# Side-chain swaps in a nanobody against a VapC toxin

The target is a type II toxin-antitoxin system VapC family toxin from Tetrasphaera.

Target sequence: MIIETSALVSILLDEPESVRLTRAVSTANRRWLSVANYVEASVVLQRRFGTARLADVDRLCTALQISIRSVTPRMGDLAVQAHVRYGQGSGHPAGLNFGDCFAYALAMDSGQPLLFVGRDFARTDVPAAAW

Starting nanobody, numbered sequentially along the chain: QVQLQESGGGLVQAGGSLRLSCTTSGLSSSRTVMSWFRQAPGEEREFVGAIKAGSGRTDYADSVKGRFTISRDNAKNTFYLQMNSLKTEDTAVYYCAAVSLNLSPPSGRPYYWGQGTQVTVSS

Co-folded model of the target and the binder:
Amino acid sequence: MIIETSALVSILLDEPESVRLTRAVSTANRRWLSVANYVEASVVLQRRFGTARLADVDRLCTALQISIRSVTPRMGDLAVQAHVRYGQGSGHPAGLNFGDCFAYALAMDSGQPLLFVGRDFARTDVPAAAW
Amino acid sequence: QVQLQESGGGLVQAGGSLRLSCTTSGLSSSRTVMSWFRQAPGEEREFVGAIKAGSGRTDYADSVKGRFTISRDNAKNTFYLQMNSLKTEDTAVYYCAAVSLNLSPPSGRPYYWGQGTQVTVSS
């Protein structure tokens, strides 16, 4: 299972979906997070709370046994192709942002389903994790 | 040390009710998601429902919605599963399980598990 920024932030901020997302993550066989989305989630917390909650991202990854994965050159190529096909400004309704493209790339490179909140990834060919 | 202990299992007729309890220790109430799972013989462990202790937010499997309710008693560090309108398909070993969002779990899995309690629904 690939976890990306929307899912991670939903758990961190105790959004209405947080209980269902925590179950989906906790019952998965593998839990991977792209380092790009780790940075993105950390920036989301930094913008909202300053440095006070930055440790929460690392604490959550430890508690949920999430492995942070590096971006390879192959994933970089996949992320570029994702942006060409589904990116903001492509004309496609998915409208993936920069961080979304790395989540897409890790999911496609690993063959693992992506855990996300919202509709953007649902409009792509990425396999979706049930939650 | 985290400890979970289920109680309240037993034999009940179809259409009846039963309440399971899970007593906890070593968990922060505000940062814990408490879950119930069940496992019938020869089957995989199935999610039943969950509650986040701090917010009271809940989630239930479709198969139990409207029949099962999770609640807690903060004073007793106890979580409950109220099971109403029981069916023979509800026969299983029921496990309480916890995820603490601020503790390091045992190697390999986020959940802390209880020992289980048997529920048998007769026709």

Nothing here comes from a binding measurement; every structure and outcome is a prediction.

## 1. R57Y

Binder R57, in CDR2, forms a salt bridge and a backbone hydrogen bond with target D14 and lies against target E15 and P16. With tyrosine here, the design ranks higher and becomes the parent sequence, the base for further swaps.

Y57 keeps the E15 and P16 contacts and gives up D14, which gains a hydrogen bond from binder S55. A flat ring probably suits the proline surface, while the serine looks after the aspartate.

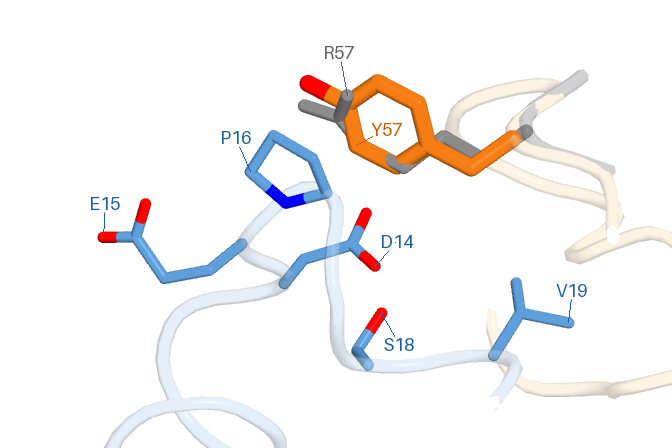
R57Y near target D14, E15 and P16, with the old side chain gray, the new one orange and target residues blue. Only one of the repeated predictions is pictured each time, with dashes for its possible hydrogen bonds; the discussion ignores those that don't recur across predictions.

## 2. N102L

Binder N102, in CDR3, only grazes target A63. The leucine variant ranks far lower, and the parent sequence stays.

The model cannot place this variant reliably on the target. So faint an original contact does not explain the drop.

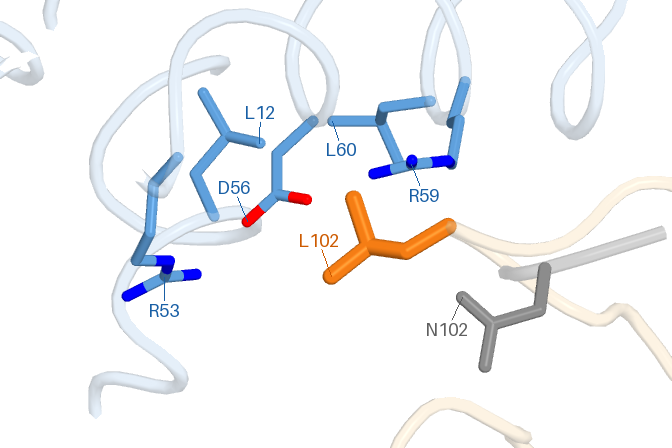
N102L laid onto the parent's pose, near target D56, R59 and L60.

## 3. Y57F

This swap removes the hydroxyl from binder Y57, which rests against target E15 and P16. The modelled interface deteriorates sharply, so tyrosine is kept.

F57 still meets P16 but trades E15 for target V19, and the hydrogen bond from binder S55 to target D14 disappears. Arginine and tyrosine both reach E15, so a polar tip may help hold the side chain beside this acidic loop.

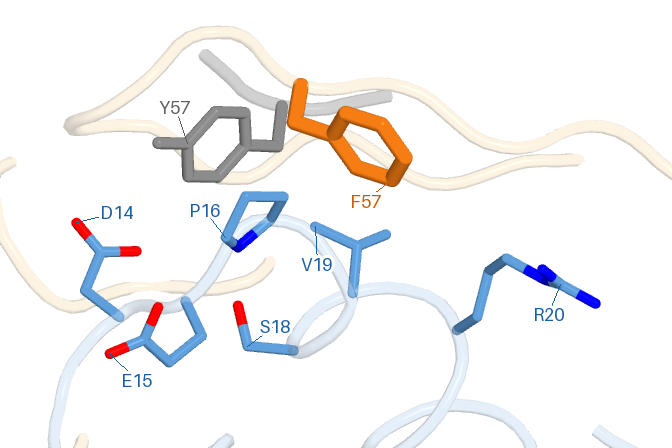
Y57F among target D14, E15, P16 and V19.

## 4. A50V and S107G

Binder A50, in CDR2, brushes target V19, while S107, in CDR3, has no lasting contact with the target. Together the swaps greatly reduce predicted binding, and neither is kept.

No dependable binding arrangement emerges. Valine might crowd its surroundings or glycine might loosen CDR3, but this step cannot separate the two.

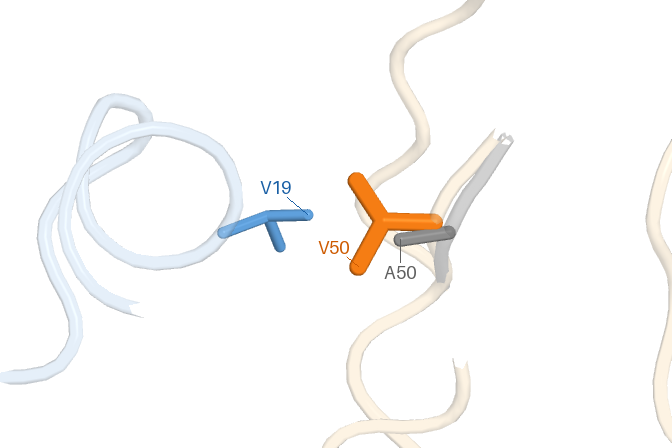
A50V laid onto the parent's pose, beside target V19.

## 5. L101F

Binder L101, in CDR3, sits against the target leucines L60 and L64. Phenylalanine ranks far below the parent sequence and is dropped.

The variant's position on the target is uncertain. Both side chains are hydrophobic, so shape is the likely problem: a broad, rigid ring may not fit where a branched leucine does.

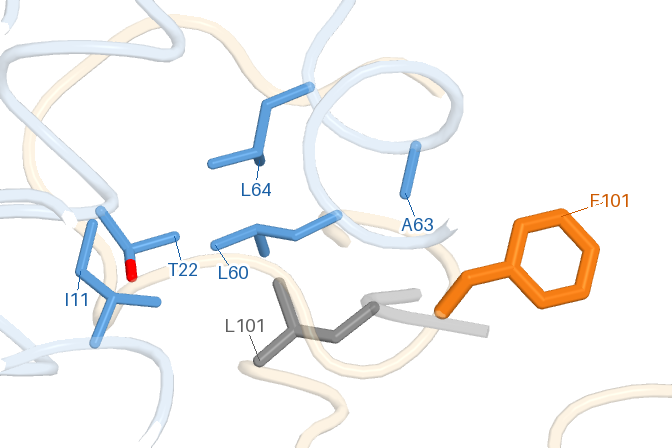
L101F laid onto the parent's pose, near target I11, L60 and L64.

## 6. K52R and N102L

Binder K52, in CDR2, forms a salt bridge with target D14 and touches target V19, while N102 grazes target A63. The modelled interface improves, and both swaps enter the parent sequence.

R52 keeps the salt bridge and adds a hydrogen bond to the backbone of target I11, plausibly because arginine offers more donors than lysine. L102 lies against target R59. Elsewhere, binder S55 and G108 gain backbone hydrogen bonds to target D14 and Q65 respectively, and binder S104 meets target A63.

N102L alone fares badly in step 2, so its effect seems to depend on context. K52R is not tested alone, and the credit goes to the pair.

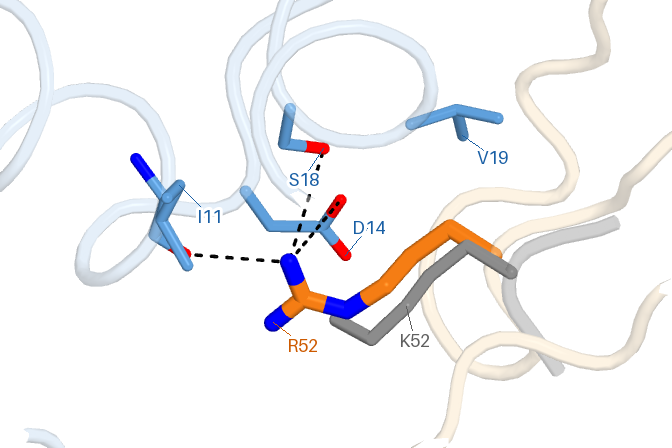
K52R beside target I11, D14, S18 and V19.

## 7. S55G

Binder S55, in CDR2, hydrogen-bonds to target D14 through both its side chain and its backbone. With glycine, predicted binding is greatly reduced, so serine stays.

The model finds no convincing complex. Glycine removes the hydroxyl and makes the backbone more flexible, which may undo the hold on D14.

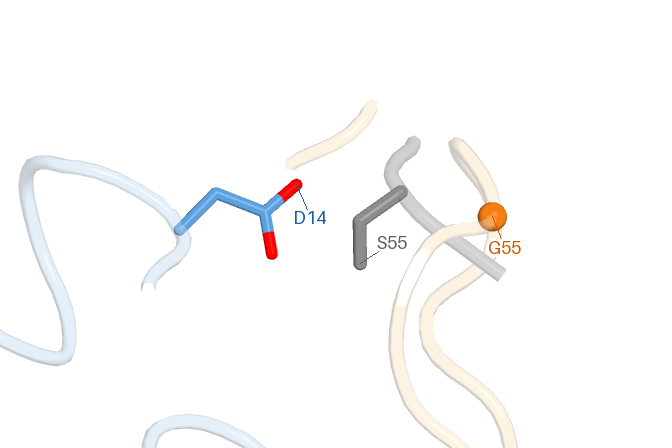
S55G laid onto the parent's pose, next to target D14.

## 8. R109M and Y111Q

In CDR3, binder R109 hydrogen-bonds to target N29 and the T27 backbone, and sits near the like-charged target R31. Binder Y111 covers target S26 and T27. The double swap ranks lower and is set aside.

M109 makes a backbone hydrogen bond to target Q65, while Q111 hardly reaches S26 and T27. Losing the ring's surface and the arginine's bonds may outweigh any relief from charge repulsion, though neither swap can be singled out.

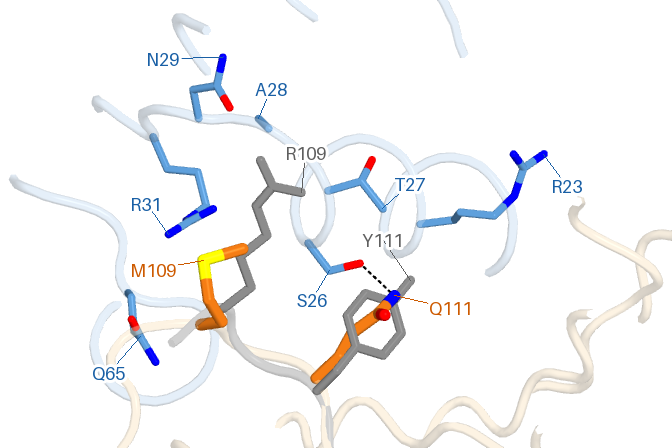
R109M and Y111Q near target S26, T27, N29, R31 and Q65.

## 9. L103I and P110L

Both positions are in CDR3: binder L103 skims target A63, and P110 lies against target S26, L64 and Q65. Predicted binding is improved, and the parent sequence takes both swaps.

I103 remains peripheral, whereas L110 keeps the proline's partners and also reaches target R31. Binder S104 gains a hydrogen bond to the target A63 backbone, and binder R109 leaves target T27, N29 and R31. Fuller packing at 110 and less repulsion are plausible reasons, but a contribution from I103 cannot be excluded.

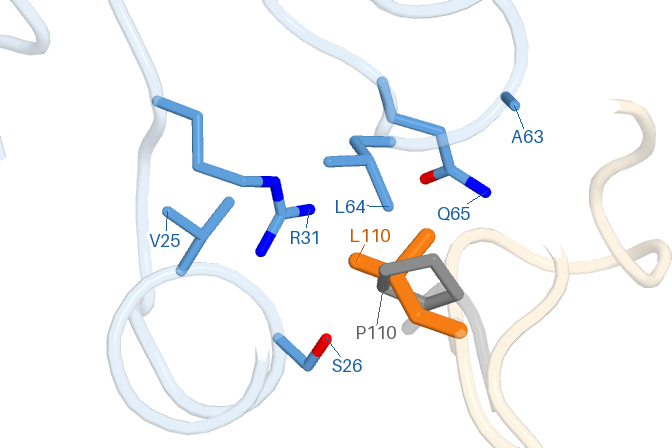
P110L among target S26, R31, L64 and Q65.

## 10. V33N

Binder V33, in CDR1, rests against target T22. Asparagine sends the design far down the ranking, and valine is retained.

No trustworthy placement is found. Valine offers a nonpolar surface to the threonine, whereas an amide in that space would probably shed water without finding good hydrogen-bond partners.

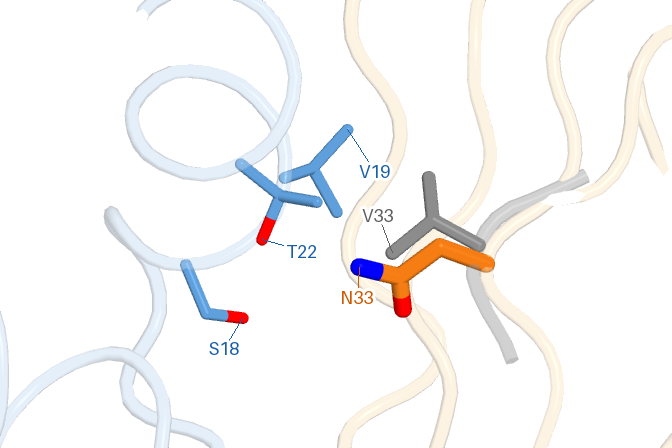
V33N laid onto the parent's pose, near target S18, V19 and T22.

## 11. L110F

Binder L110 contacts target S26, R31, L64 and Q65. On swapping it for phenylalanine, the modelled interface deteriorates greatly, so leucine stays.

F110 touches the same residues, but binder V99 loses target T22 and binder S104 loses its bond to the target A63 backbone. The ring may be too bulky for a site that accepts proline and leucine, displacing other parts of CDR3.

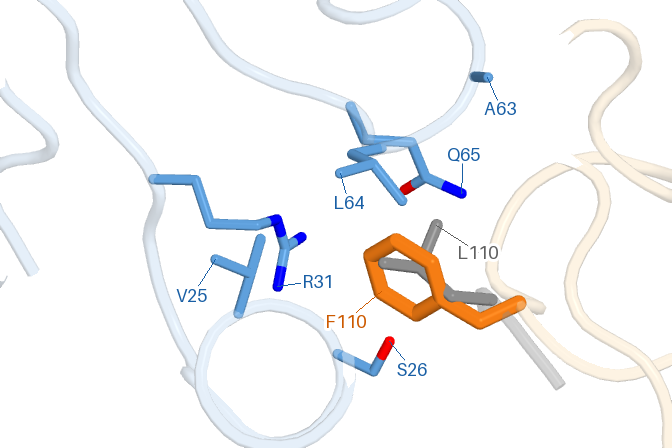
L110F among target S26, R31, L64 and Q65.

## 12. S100L

Binder S100, in CDR3, has only glancing contact with target A63 and L64. The leucine variant ranks lower and is not carried forward.

L100 itself merely skims A63. Binder L102 gains contacts with target D56 and L60, but binder S104 loses its hydrogen bonds to target A63 and Q65. Position 100 therefore seems to act through the shape of the loop.

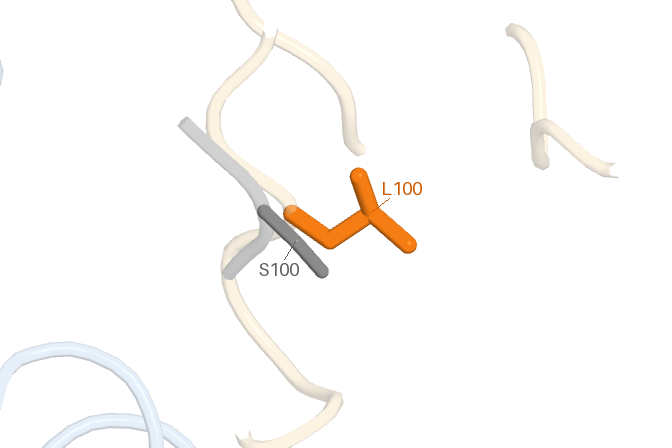
S100L, with no target residue close enough to be drawn.

## 13. R31Y and R52K

Binder R31, in CDR1, forms a salt bridge with target D56 while close to the positive target R53 and R59. Binder R52 pairs with target D14 and hydrogen-bonds to target S18 and the I11 backbone. Predicted binding is reduced, and both arginines stay.

Y31 makes no persistent contact. K52 keeps the D14 salt bridge without the I11 and S18 bonds, and binder S55 loses its backbone bond to D14. These polar losses may account for the decline, but it cannot be assigned to either swap.

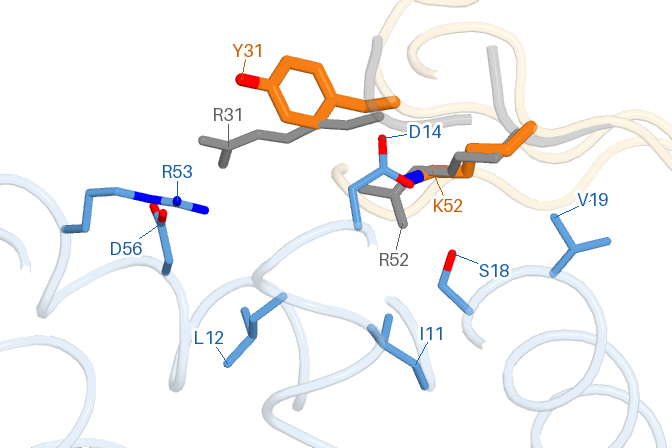
R52K and R31Y near target I11, D14, S18, R53 and D56.

## 14. S55N and Y111F

Binder S55 hydrogen-bonds to target D14, and binder Y111 leans on target S26. This pair ranks far lower, leaving the parent sequence as it is.

The predicted complex is too uncertain to read. Each swap removes a hydroxyl. Step 7 makes position 55 a reasonable suspect, but Y111F could also contribute.

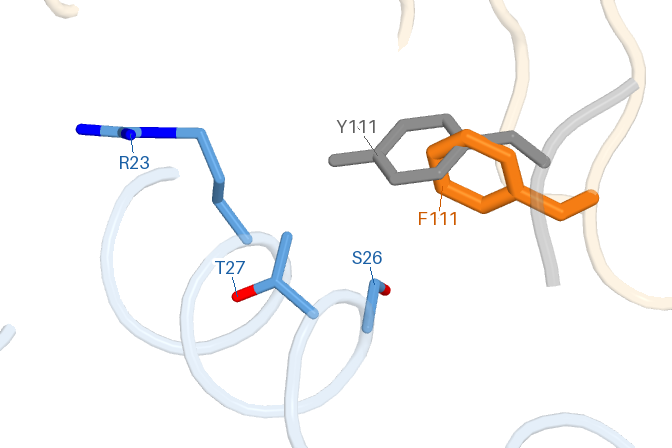
Y111F laid onto the parent's pose, near target R23, S26 and T27.

## 15. A50V and G108A

Binder A50 brushes target V19, and G108, in CDR3, lightly touches target R31 and Q65. The modelled interface deteriorates severely, and both swaps are discarded.

V50 now sits firmly against V19, while A108 only skims Q65. However, the binder's R31, V99 and S104 lose their links to target D56, T22 and the A63 backbone, respectively. Added bulk may shift the whole binder. A50V also appears in the poor result of step 4, but is never tested alone.

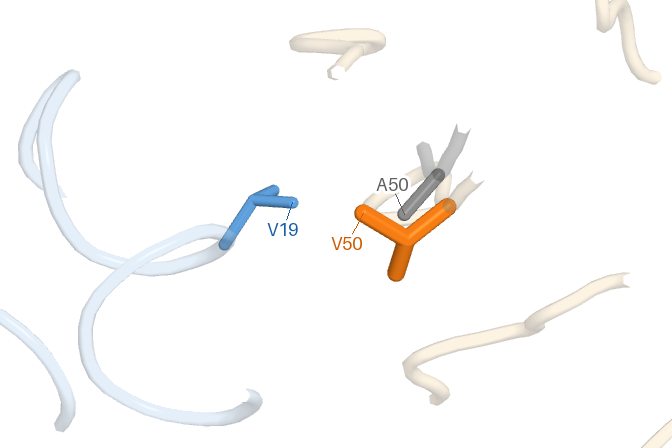
A50V beside target V19.

## 16. D59E and R109N

Binder D59, in CDR2, lies against target R20 and forms a salt bridge with target R23. Binder R109 by now only grazes target Q65. Predicted binding falls steeply, so neither swap is adopted.

The model gives no reliable docking. Glutamate keeps the charge, but its extra length may spoil the pairing with R23. Asparagine at 109 could equally disturb CDR3.

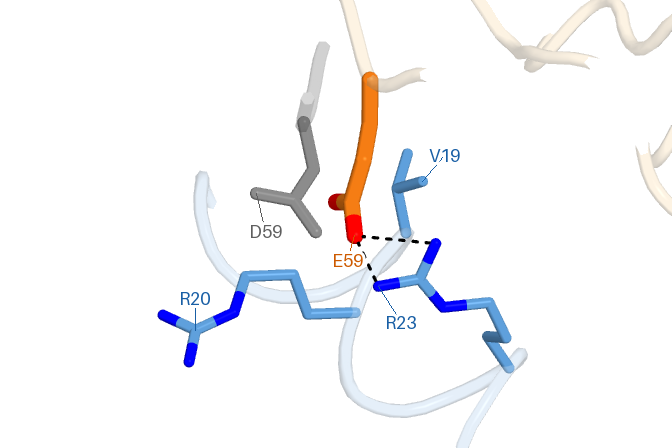
D59E laid onto the parent's pose, near target V19, R20 and R23.

## 17. S100P

Binder S100 sits at the fringe of target A63 and L64. With proline, the design ranks far lower, and serine remains.

P100 only skims A63, and binder S104 again loses its hydrogen bonds to target A63 and Q65. Leucine and proline thus cost the same bonds, suggesting that the small serine supports the loop's conformation. Proline's constrained backbone may explain the larger penalty.

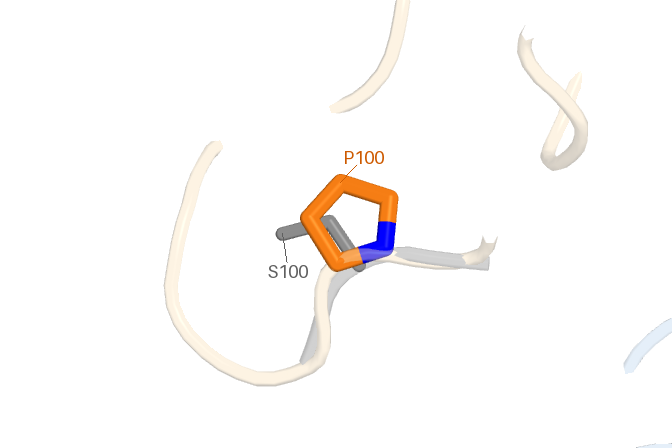
S100P, with no target residue near enough to appear.

## 18. R52T

Binder R52 forms a salt bridge with target D14 and hydrogen bonds with target S18 and the I11 backbone. With threonine, predicted binding is essentially unchanged, and the parent sequence keeps arginine.

T52 gives up those interactions and rests against target V19, as binder D59 now does too. Binder R31 loses its salt bridge to target D56 but also moves away from the like-charged target R59. The new packing may offset the losses, and the arginine's polar network appears replaceable.

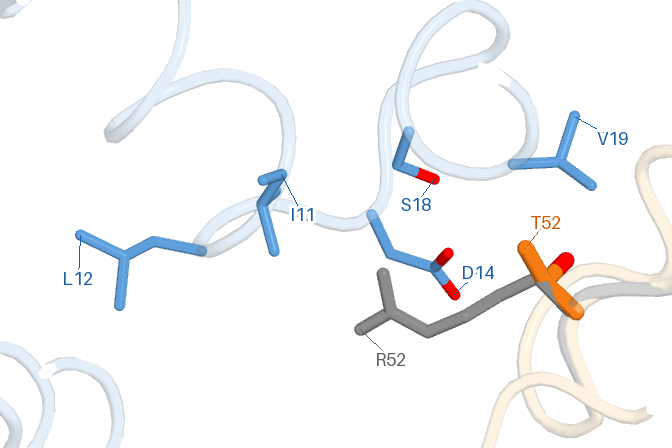
R52T near target I11, D14, S18 and V19.

## The resulting design and what the target favors

The best design is the parent sequence from step 9, carrying K52R, R57Y, N102L, L103I and P110L. It ranks far higher than the starting nanobody, and its interface is predicted with confidence.

Final sequence: QVQLQESGGGLVQAGGSLRLSCTTSGLSSSRTVMSWFRQAPGEEREFVGAIRAGSGYTDYADSVKGRFTISRDNAKNTFYLQMNSLKTEDTAVYYCAAVSLLISPPSGRLYYWGQGTQVTVSS

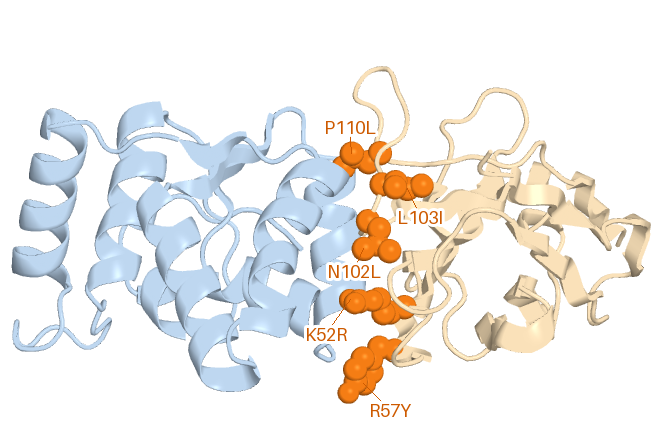
The whole final complex, with the target pale blue, the binder pale orange and the side chains that differ from the start as orange spheres.

Along the target's D14–P16 loop, the predictions favor polar CDR2 side chains: serine at binder position 55 to bond with D14, and tyrosine at 57 to cover E15 and P16. Position 52 is more tolerant, with arginine and threonine doing about equally well. Target R23 is met by binder D59 and framework F47, although the aspartate is never varied alone and the phenylalanine is untested.

Elsewhere the predictions favor aliphatic side chains of moderate size. Binder V33 and V99 meet target T22, L101 fits against target I11, L60 and L64, and L110 spans target S26, R31, L64 and Q65. Binder L102 rests on target R59, but helps only as part of a paired swap. Binder Y111 on target S26 and binder R31 on target D56 are worth retaining, on evidence from paired swaps alone.

The predictions also favor serine at binder position 100, apparently to preserve the bonds from binder S104 to target A63 and Q65. They disfavor phenylalanine at 57, 101 or 110, asparagine at 33, glycine at 55, leucine or proline at 100 and, less certainly, valine at 50.